Target (PepSY domain-containing protein, from Hyphomicrobiaceae): MPDARAQAPLQVTAAQASEDETPADIIAVQIRKQGYECTNPKSAKRDPEASKPDLPVWILTCENATYRVRLVGNMADHVEKL
Starting nanobody: QVQLQESGGGLVQAGGSLRLSCAVSGSLSSIDDVGWYRQAPGKQREFVASIDSGGSTQYRDSVKGRFTISRDNAKNTVYLQMNSLKPEDTAVYYCNADKPIRSERNDFDYYWGQGTQVTVSS

Residues are numbered sequentially along each chain as shown. No assay was run: the structures were computed, and every effect on binding is a model's prediction.

The site on the target combined helix residues (Thr13, Gln16, Ala17, Gln30, Lys33, Gln34), strand residues (Arg70, Val72, Met75, Ala76, Asp77) and loop residues (Glu21, Gly35, Tyr36, Gly73). In the starting model, the nanobody met it with both framework and CDR residues. Around target Lys33, binder Asp98 formed a salt bridge, Asn96 formed a hydrogen bond and also packed, and Tyr37, Tyr110 and Trp112 added packing; Tyr110 also touched target Val29. Binder Tyr37 and Arg45 lay against target Gln34, and Gln44 against Tyr36. Toward the strands, binder Phe47, Ser50 and Gln58 contacted Met75, with Gln58 also reaching Gly73. The Arg60 side chain hydrogen-bonded to the backbone of target Asp77, and the backbone of binder Asp61 hydrogen-bonded to the same residue. This design was the first baseline.

### Variant 1: N96D, P100I, I101L

Three CDR3 replacements were made together: N96D, P100I and I101L. The variant was far inferior to the baseline by the score, and the baseline was kept. Asn96 had bonded to and packed against target Lys33, Pro100 had no lasting contact with the target, and Ile101 only grazed Glu21. The model could not place the variant reliably, so its new contacts are unknown. Loss of the Asn96 contacts may have contributed, but the three effects cannot be separated here.

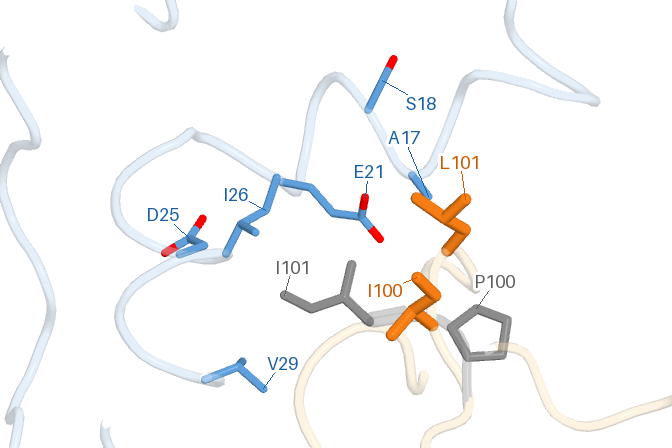
P100I and I101L laid onto the earlier design's pose, near target residues Ala17, Glu21 and Val29, with the old side chains gray, the new ones orange and the target blue. Here and below, any dashes link polar atoms that lie close in one sampled model; a bond that most other predictions lack is treated as absent in the text.

### Variant 2: S50I, D98F, R102N

This variant joined S50I in CDR2 to D98F and R102N in CDR3. It was predicted to impair binding severely, and the baseline stood. Before the change, binder Ser50 packed against target Met75, Asp98 formed its salt bridge with Lys33, and Arg102 had no settled partner. No trustworthy arrangement emerged for the replacements. Phenylalanine carries no charge to pair with Lys33, which probably hurt, although the other two replacements may have mattered as well.

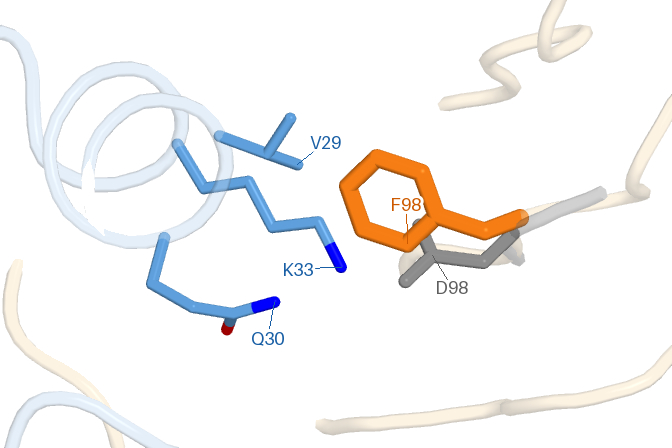
D98F laid onto the earlier design's pose, with target residues Val29, Gln30 and Lys33.

### Variant 3: S50P

Here a single CDR2 replacement, S50P, was tested. By the score it was inferior to the baseline, which was retained. Ser50 had packed against target Met75; the position of Pro50 could not be modelled with confidence. Proline lacks serine's polar hydroxyl, which may have counted against it, but without a dependable pose the cause remains open.

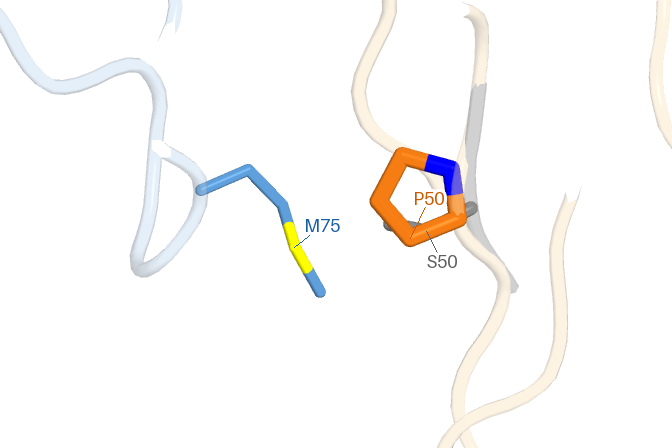
S50P laid onto the earlier design's pose, with target residue Met75.

### Variant 4: D98Y

D98Y put a large aromatic side chain in place of a small acidic one in CDR3. The modelled interaction became much weaker, so the baseline did not change. Asp98 had formed a salt bridge with target Lys33, whereas the model gave no reliable placement for Tyr98. A neutral tyrosine cannot restore that charge pairing, a likely reason for the drop.

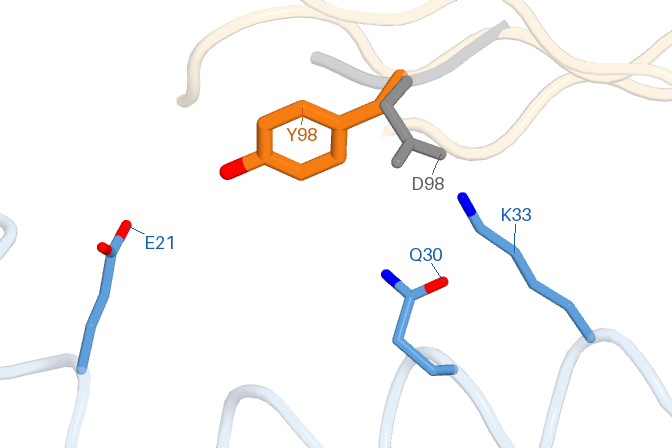
D98Y laid onto the earlier design's pose, with target residues Glu21, Gln30 and Lys33.

### Variant 5: S50T

S50T kept the hydroxyl at this CDR2 position and added a methyl group. The score was essentially level with the baseline, and the replacement was not carried forward. Both Ser50 and Thr50 packed against target Met75, though the nanobody's pose shifted somewhat. The two side chains are similar in size and polarity, which fits the near-equal result.

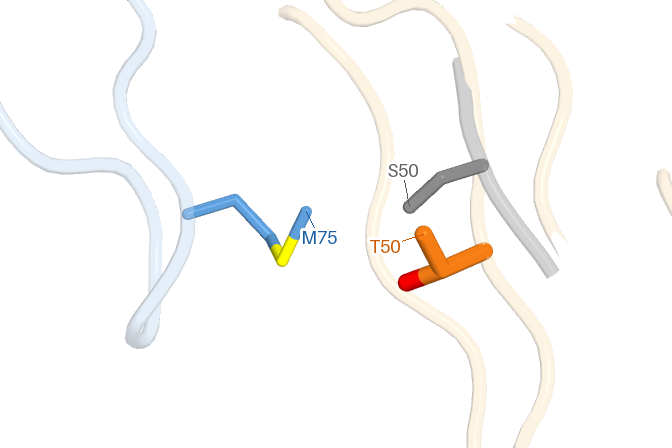
S50T beside target residue Met75.

### Variant 6: D98M

In CDR3, D98M exchanged aspartate for a longer, uncharged and mostly hydrophobic side chain. The variant was predicted to impair binding by a wide margin; the baseline remained in place. The original aspartate paired with positively charged target Lys33, and the model was unsure where the methionine variant would sit. Loss of the negative charge is again a plausible explanation.

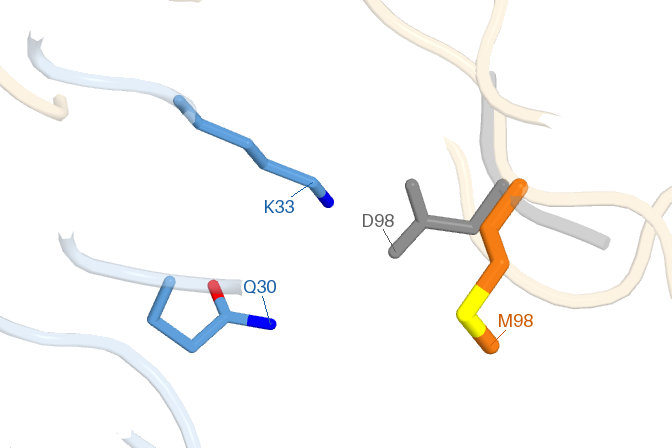
D98M laid onto the earlier design's pose, with target residues Gln30 and Lys33.

### Variant 7: N96D

N96D was made alone, replacing a neutral CDR3 side chain with an acidic one of similar size. It was far inferior by the score, and the baseline was kept. Asn96 had both hydrogen-bonded to and packed against target Lys33; no dependable pose was available for Asp96. An added negative charge near a lysine might have seemed favorable, so simple charge pairing does not account for this result. One possibility is that Asp96 and the nearby Asp98 repelled each other.

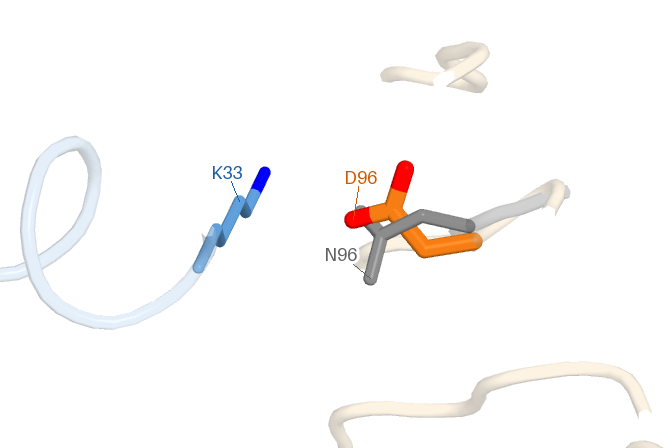
N96D laid onto the earlier design's pose, with target residue Lys33.

### Variant 8: Y59R, D98V, P100R

Y59R in CDR2 was combined with D98V and P100R in CDR3. The modelled interaction was weaker than the baseline's, and none of the three was adopted. Tyr59 had only brushed target Val72 and Pro100 had no stable contact, while Asp98 held the salt bridge to Lys33. The variant's own contacts could not be modelled reliably. Valine's lack of charge probably contributed, but the shares of the two arginines are unknown.

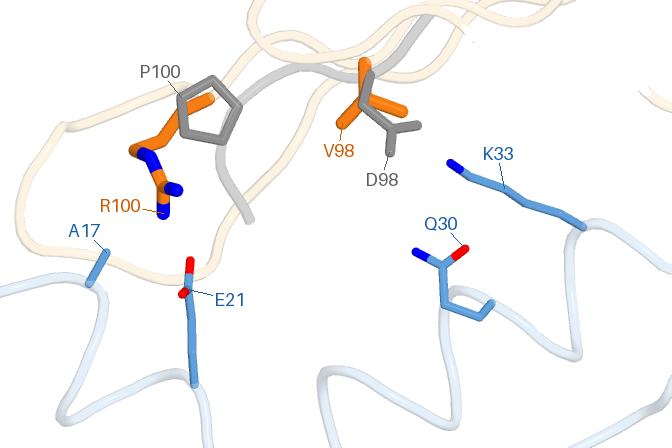
D98V and P100R laid onto the earlier design's pose, near target residues Ala17, Glu21, Gln30 and Lys33.

### Variant 9: D98E

D98E preserved the negative charge in CDR3 while lengthening the side chain. The variant was predicted to impair binding, and the baseline stayed as it was. Asp98 had made a salt bridge with target Lys33; for Glu98 the model offered no pose firm enough to show whether the bridge survived. Since the charge was unchanged, the extra length is the likelier problem.

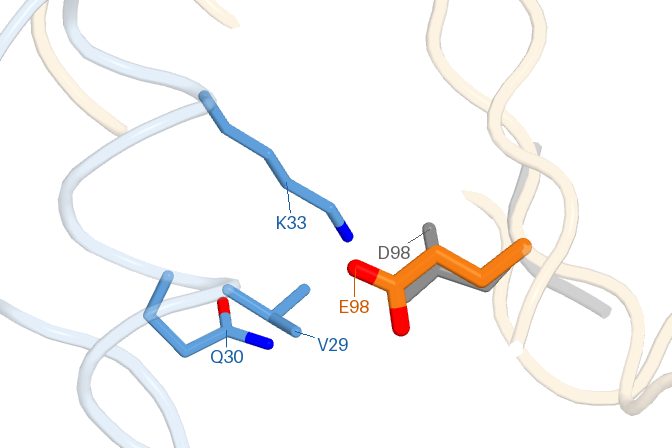
D98E laid onto the earlier design's pose, with target residues Val29, Gln30 and Lys33.

### Variant 10: Y110S

Y110S replaced a bulky aromatic residue near the end of CDR3 with a small polar one. The score was far superior, and Y110S became part of the new baseline. Tyr110 had packed against target Val29 and Lys33, while Ser110 made only slight contact with Lys33, and the pose shifted. The gain therefore came despite lost contact at this position, and the listed contacts do not explain it. The smaller side chain may have relieved crowding.

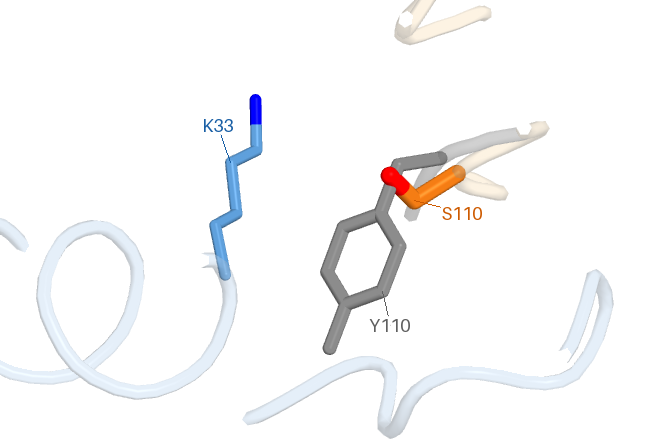
Y110S beside target residue Lys33, with the old binder laid onto the new pose.

### Variant 11: D98T, D107Y, F108Y

Starting from the Y110S baseline, three CDR3 replacements were combined: D98T, D107Y and F108Y. Binding was predicted to be much poorer, and the baseline was unchanged. Thr98 kept a hydrogen bond to target Lys33 but lost the salt bridge. Tyr107 gained a faint contact with Gln11 where Asp107 had no steady one. Phe108 had packed against Val29; Tyr108 kept that packing and added both packing and a hydrogen bond with Glu21. The pose also moved. These gains did not offset the overall loss, which may partly reflect the missing charge at position 98.

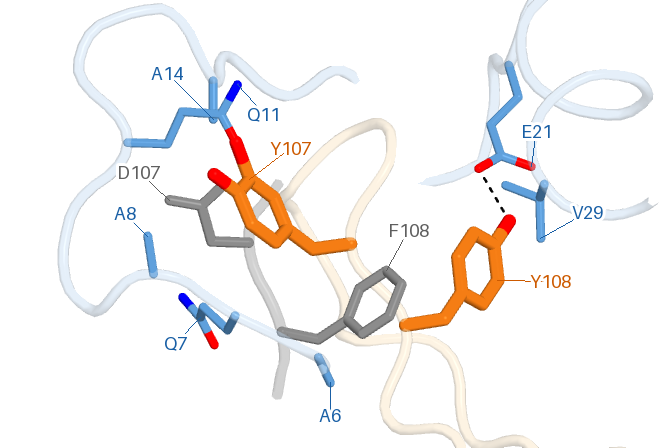
D107Y and F108Y near target residues Gln11, Glu21 and Val29.

### Variant 12: N106P

N106P changed a CDR3 residue that had no steady contact with the target. The variant was inferior by the score, and the baseline was retained. Pro106 made no steady contact either, but the pose shifted and binder Asn96 lost its packing against target Lys33. The harm thus seems to have been indirect, with the weakened Lys33 contact a plausible part of it.

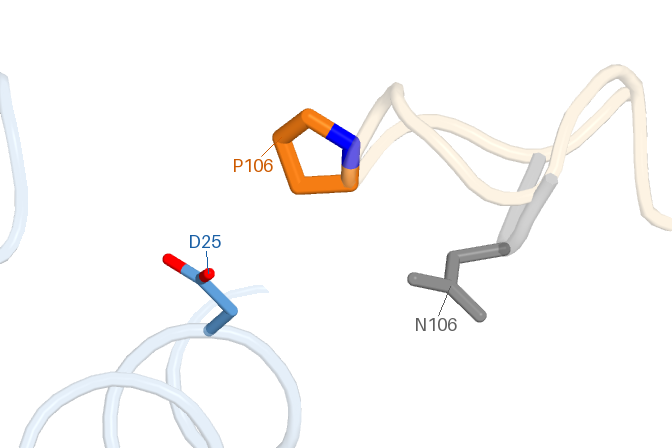
N106P near target residue Asp25, with the old binder laid onto the new pose.

### Variant 13: D98E, N106L, D107Q

D98E was tried together with N106L and D107Q, all in CDR3. The modelled interaction became far weaker, leaving the baseline in place. Of the three original residues, only Asp98 had a firm target contact, its salt bridge with Lys33. The variant's contacts could not be assigned with confidence. The longer acidic side chain may again have fitted poorly, but leucine and glutamine could also have contributed.

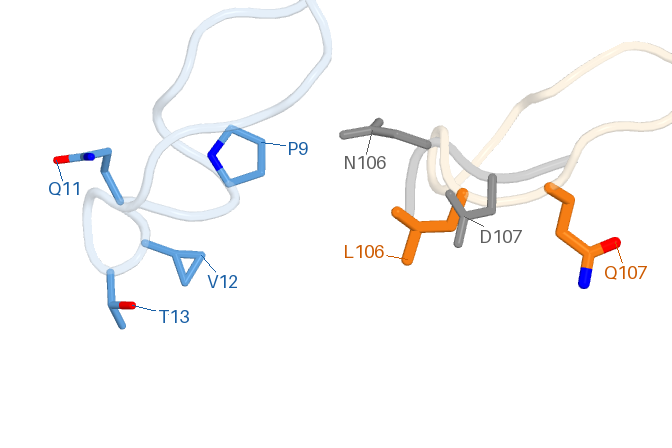
N106L and D107Q near target residues Pro9, Gln11, Val12 and Thr13.

### Variant 14: D98G

With D98G, the CDR3 aspartate gave way to a residue with no side chain beyond hydrogen. The prediction was for poorer binding, and the baseline was not replaced. The salt bridge with target Lys33 disappeared, and Gly98 made no steady contact. As the pose shifted, binder Arg102 came to pack against Glu21. That new contact between opposite charges apparently did not make up for the lost one.

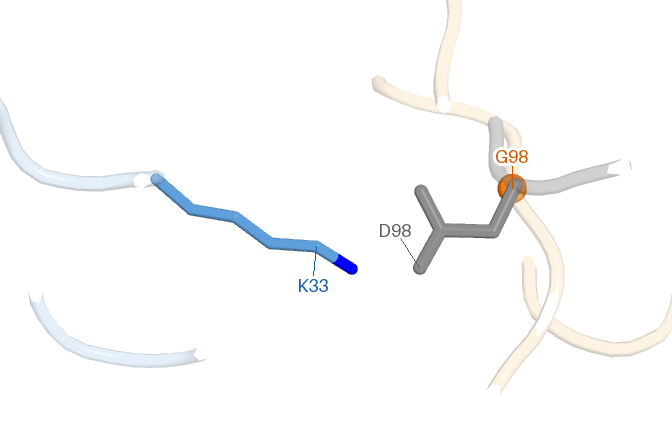
D98G beside target residue Lys33.

### Variant 15: S50D

S50D introduced a negative charge in CDR2. The variant was superior by the score and became the new baseline, now carrying Y110S and S50D. Ser50 and Asp50 were both modelled packing against target Met75, so the contacts do not reveal the source of the improvement. Asp50 is the more polar of the two, but why that should help is unclear.

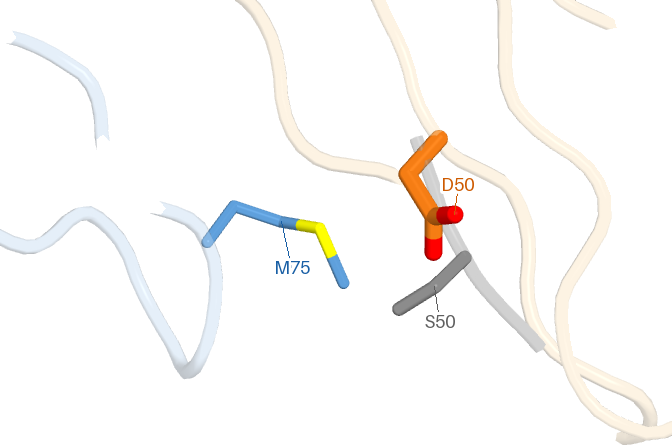
S50D beside target residue Met75.

### Variant 16: D50N, R102S, N106K

This variant combined D50N in CDR2 with R102S and N106K in CDR3. Binding was predicted to improve, and all three replacements entered the baseline. Asn50 kept the packing against target Met75, and Ser102, like Arg102, had no steady contact. Lys106 packed against target Glu21, where Asn106 had lacked a settled partner. The pose shifted, and the backbone of binder Phe47 gained a hydrogen bond to Gln34. Opposite charges make the Lys106–Glu21 pairing a reasonable contributor, but the gain cannot be assigned to any one replacement.

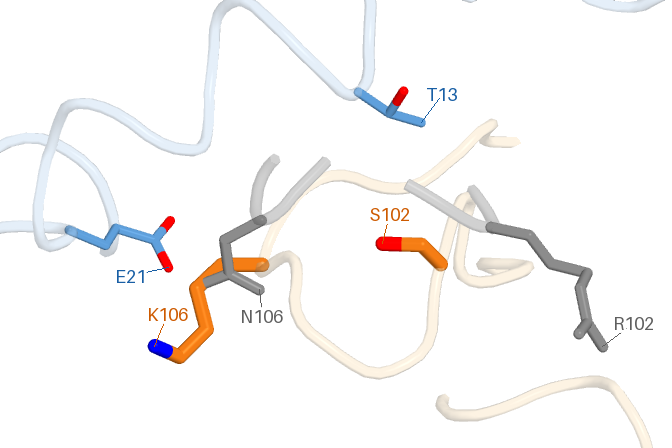
R102S and N106K near target residues Thr13 and Glu21, with the old binder laid onto the new pose.

### Variant 17: Y59F

Y59F removed the hydroxyl from a CDR2 tyrosine while keeping its aromatic ring. The score was about equal to the baseline's, and the replacement was not adopted. Tyr59 and Phe59 alike touched target Val72 and Asp77 only lightly, although the pose shifted. The hydroxyl therefore appears to matter little here.

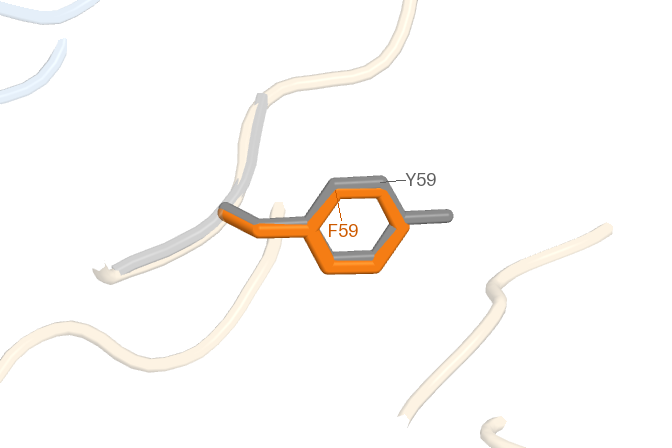
Y59F with the old binder laid onto the new pose, where no target residue is close enough to be drawn.

### Final design

The best design overall was the baseline reached with variant 16. It differs from the start by S50N, R102S, N106K and Y110S, and was far superior to it by the score. Its predicted interface was modelled with confidence.

Final nanobody: QVQLQESGGGLVQAGGSLRLSCAVSGSLSSIDDVGWYRQAPGKQREFVANIDSGGSTQYRDSVKGRFTISRDNAKNTVYLQMNSLKPEDTAVYYCNADKPISSERKDFDSYWGQGTQVTVSS

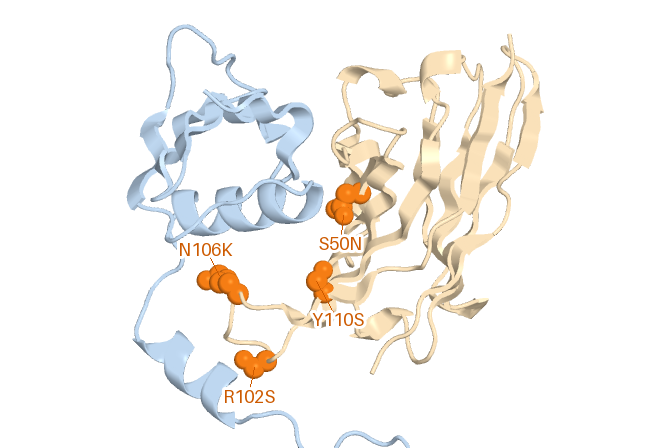
The whole final complex, with the target pale blue, the binder pale orange and the side chains that differ from the start shown as orange spheres.

### What this target wants from a binder

The predictions favor a compact acidic side chain facing target Lys33. Aspartate at binder position 98 kept its salt bridge in the final model, and every variant that replaced it scored worse. Glycine, tyrosine and methionine failed as single replacements, as did glutamate, so negative charge alone does not seem sufficient. Asparagine is favored at position 96, where it bonds to and packs against Lys33; aspartate there was strongly disfavored. Tyr37 and Trp112 complete the packing around this lysine.

Position 110 favors small serine over bulky tyrosine, even though serine makes less contact. At position 50, beside target Met75, serine and threonine scored alike, aspartate improved on serine, and proline was worse. Asparagine also works there, but its own effect is unresolved because it arrived with other replacements. The same doubt applies to lysine at position 106: its contact with target Glu21 makes chemical sense, whereas proline there was unfavorable.

Framework contacts carry much of the remaining interface. Phe47 and Gln58 pack against Met75, Arg45 and Gln44 engage Gln34, and Arg60 and Asp61 hydrogen-bond to Asp77. These residues were never varied, so keeping them is a cautious choice rather than a tested rule. At position 59, an aromatic residue suffices with or without the hydroxyl.

The predictions advise against giving up the Asp98 charge, altering Asn96, or placing proline at positions 50 or 106. They also caution against judging a replacement by its new contacts alone: some variants gained contacts and scored worse, while Y110S lost contact and scored far better.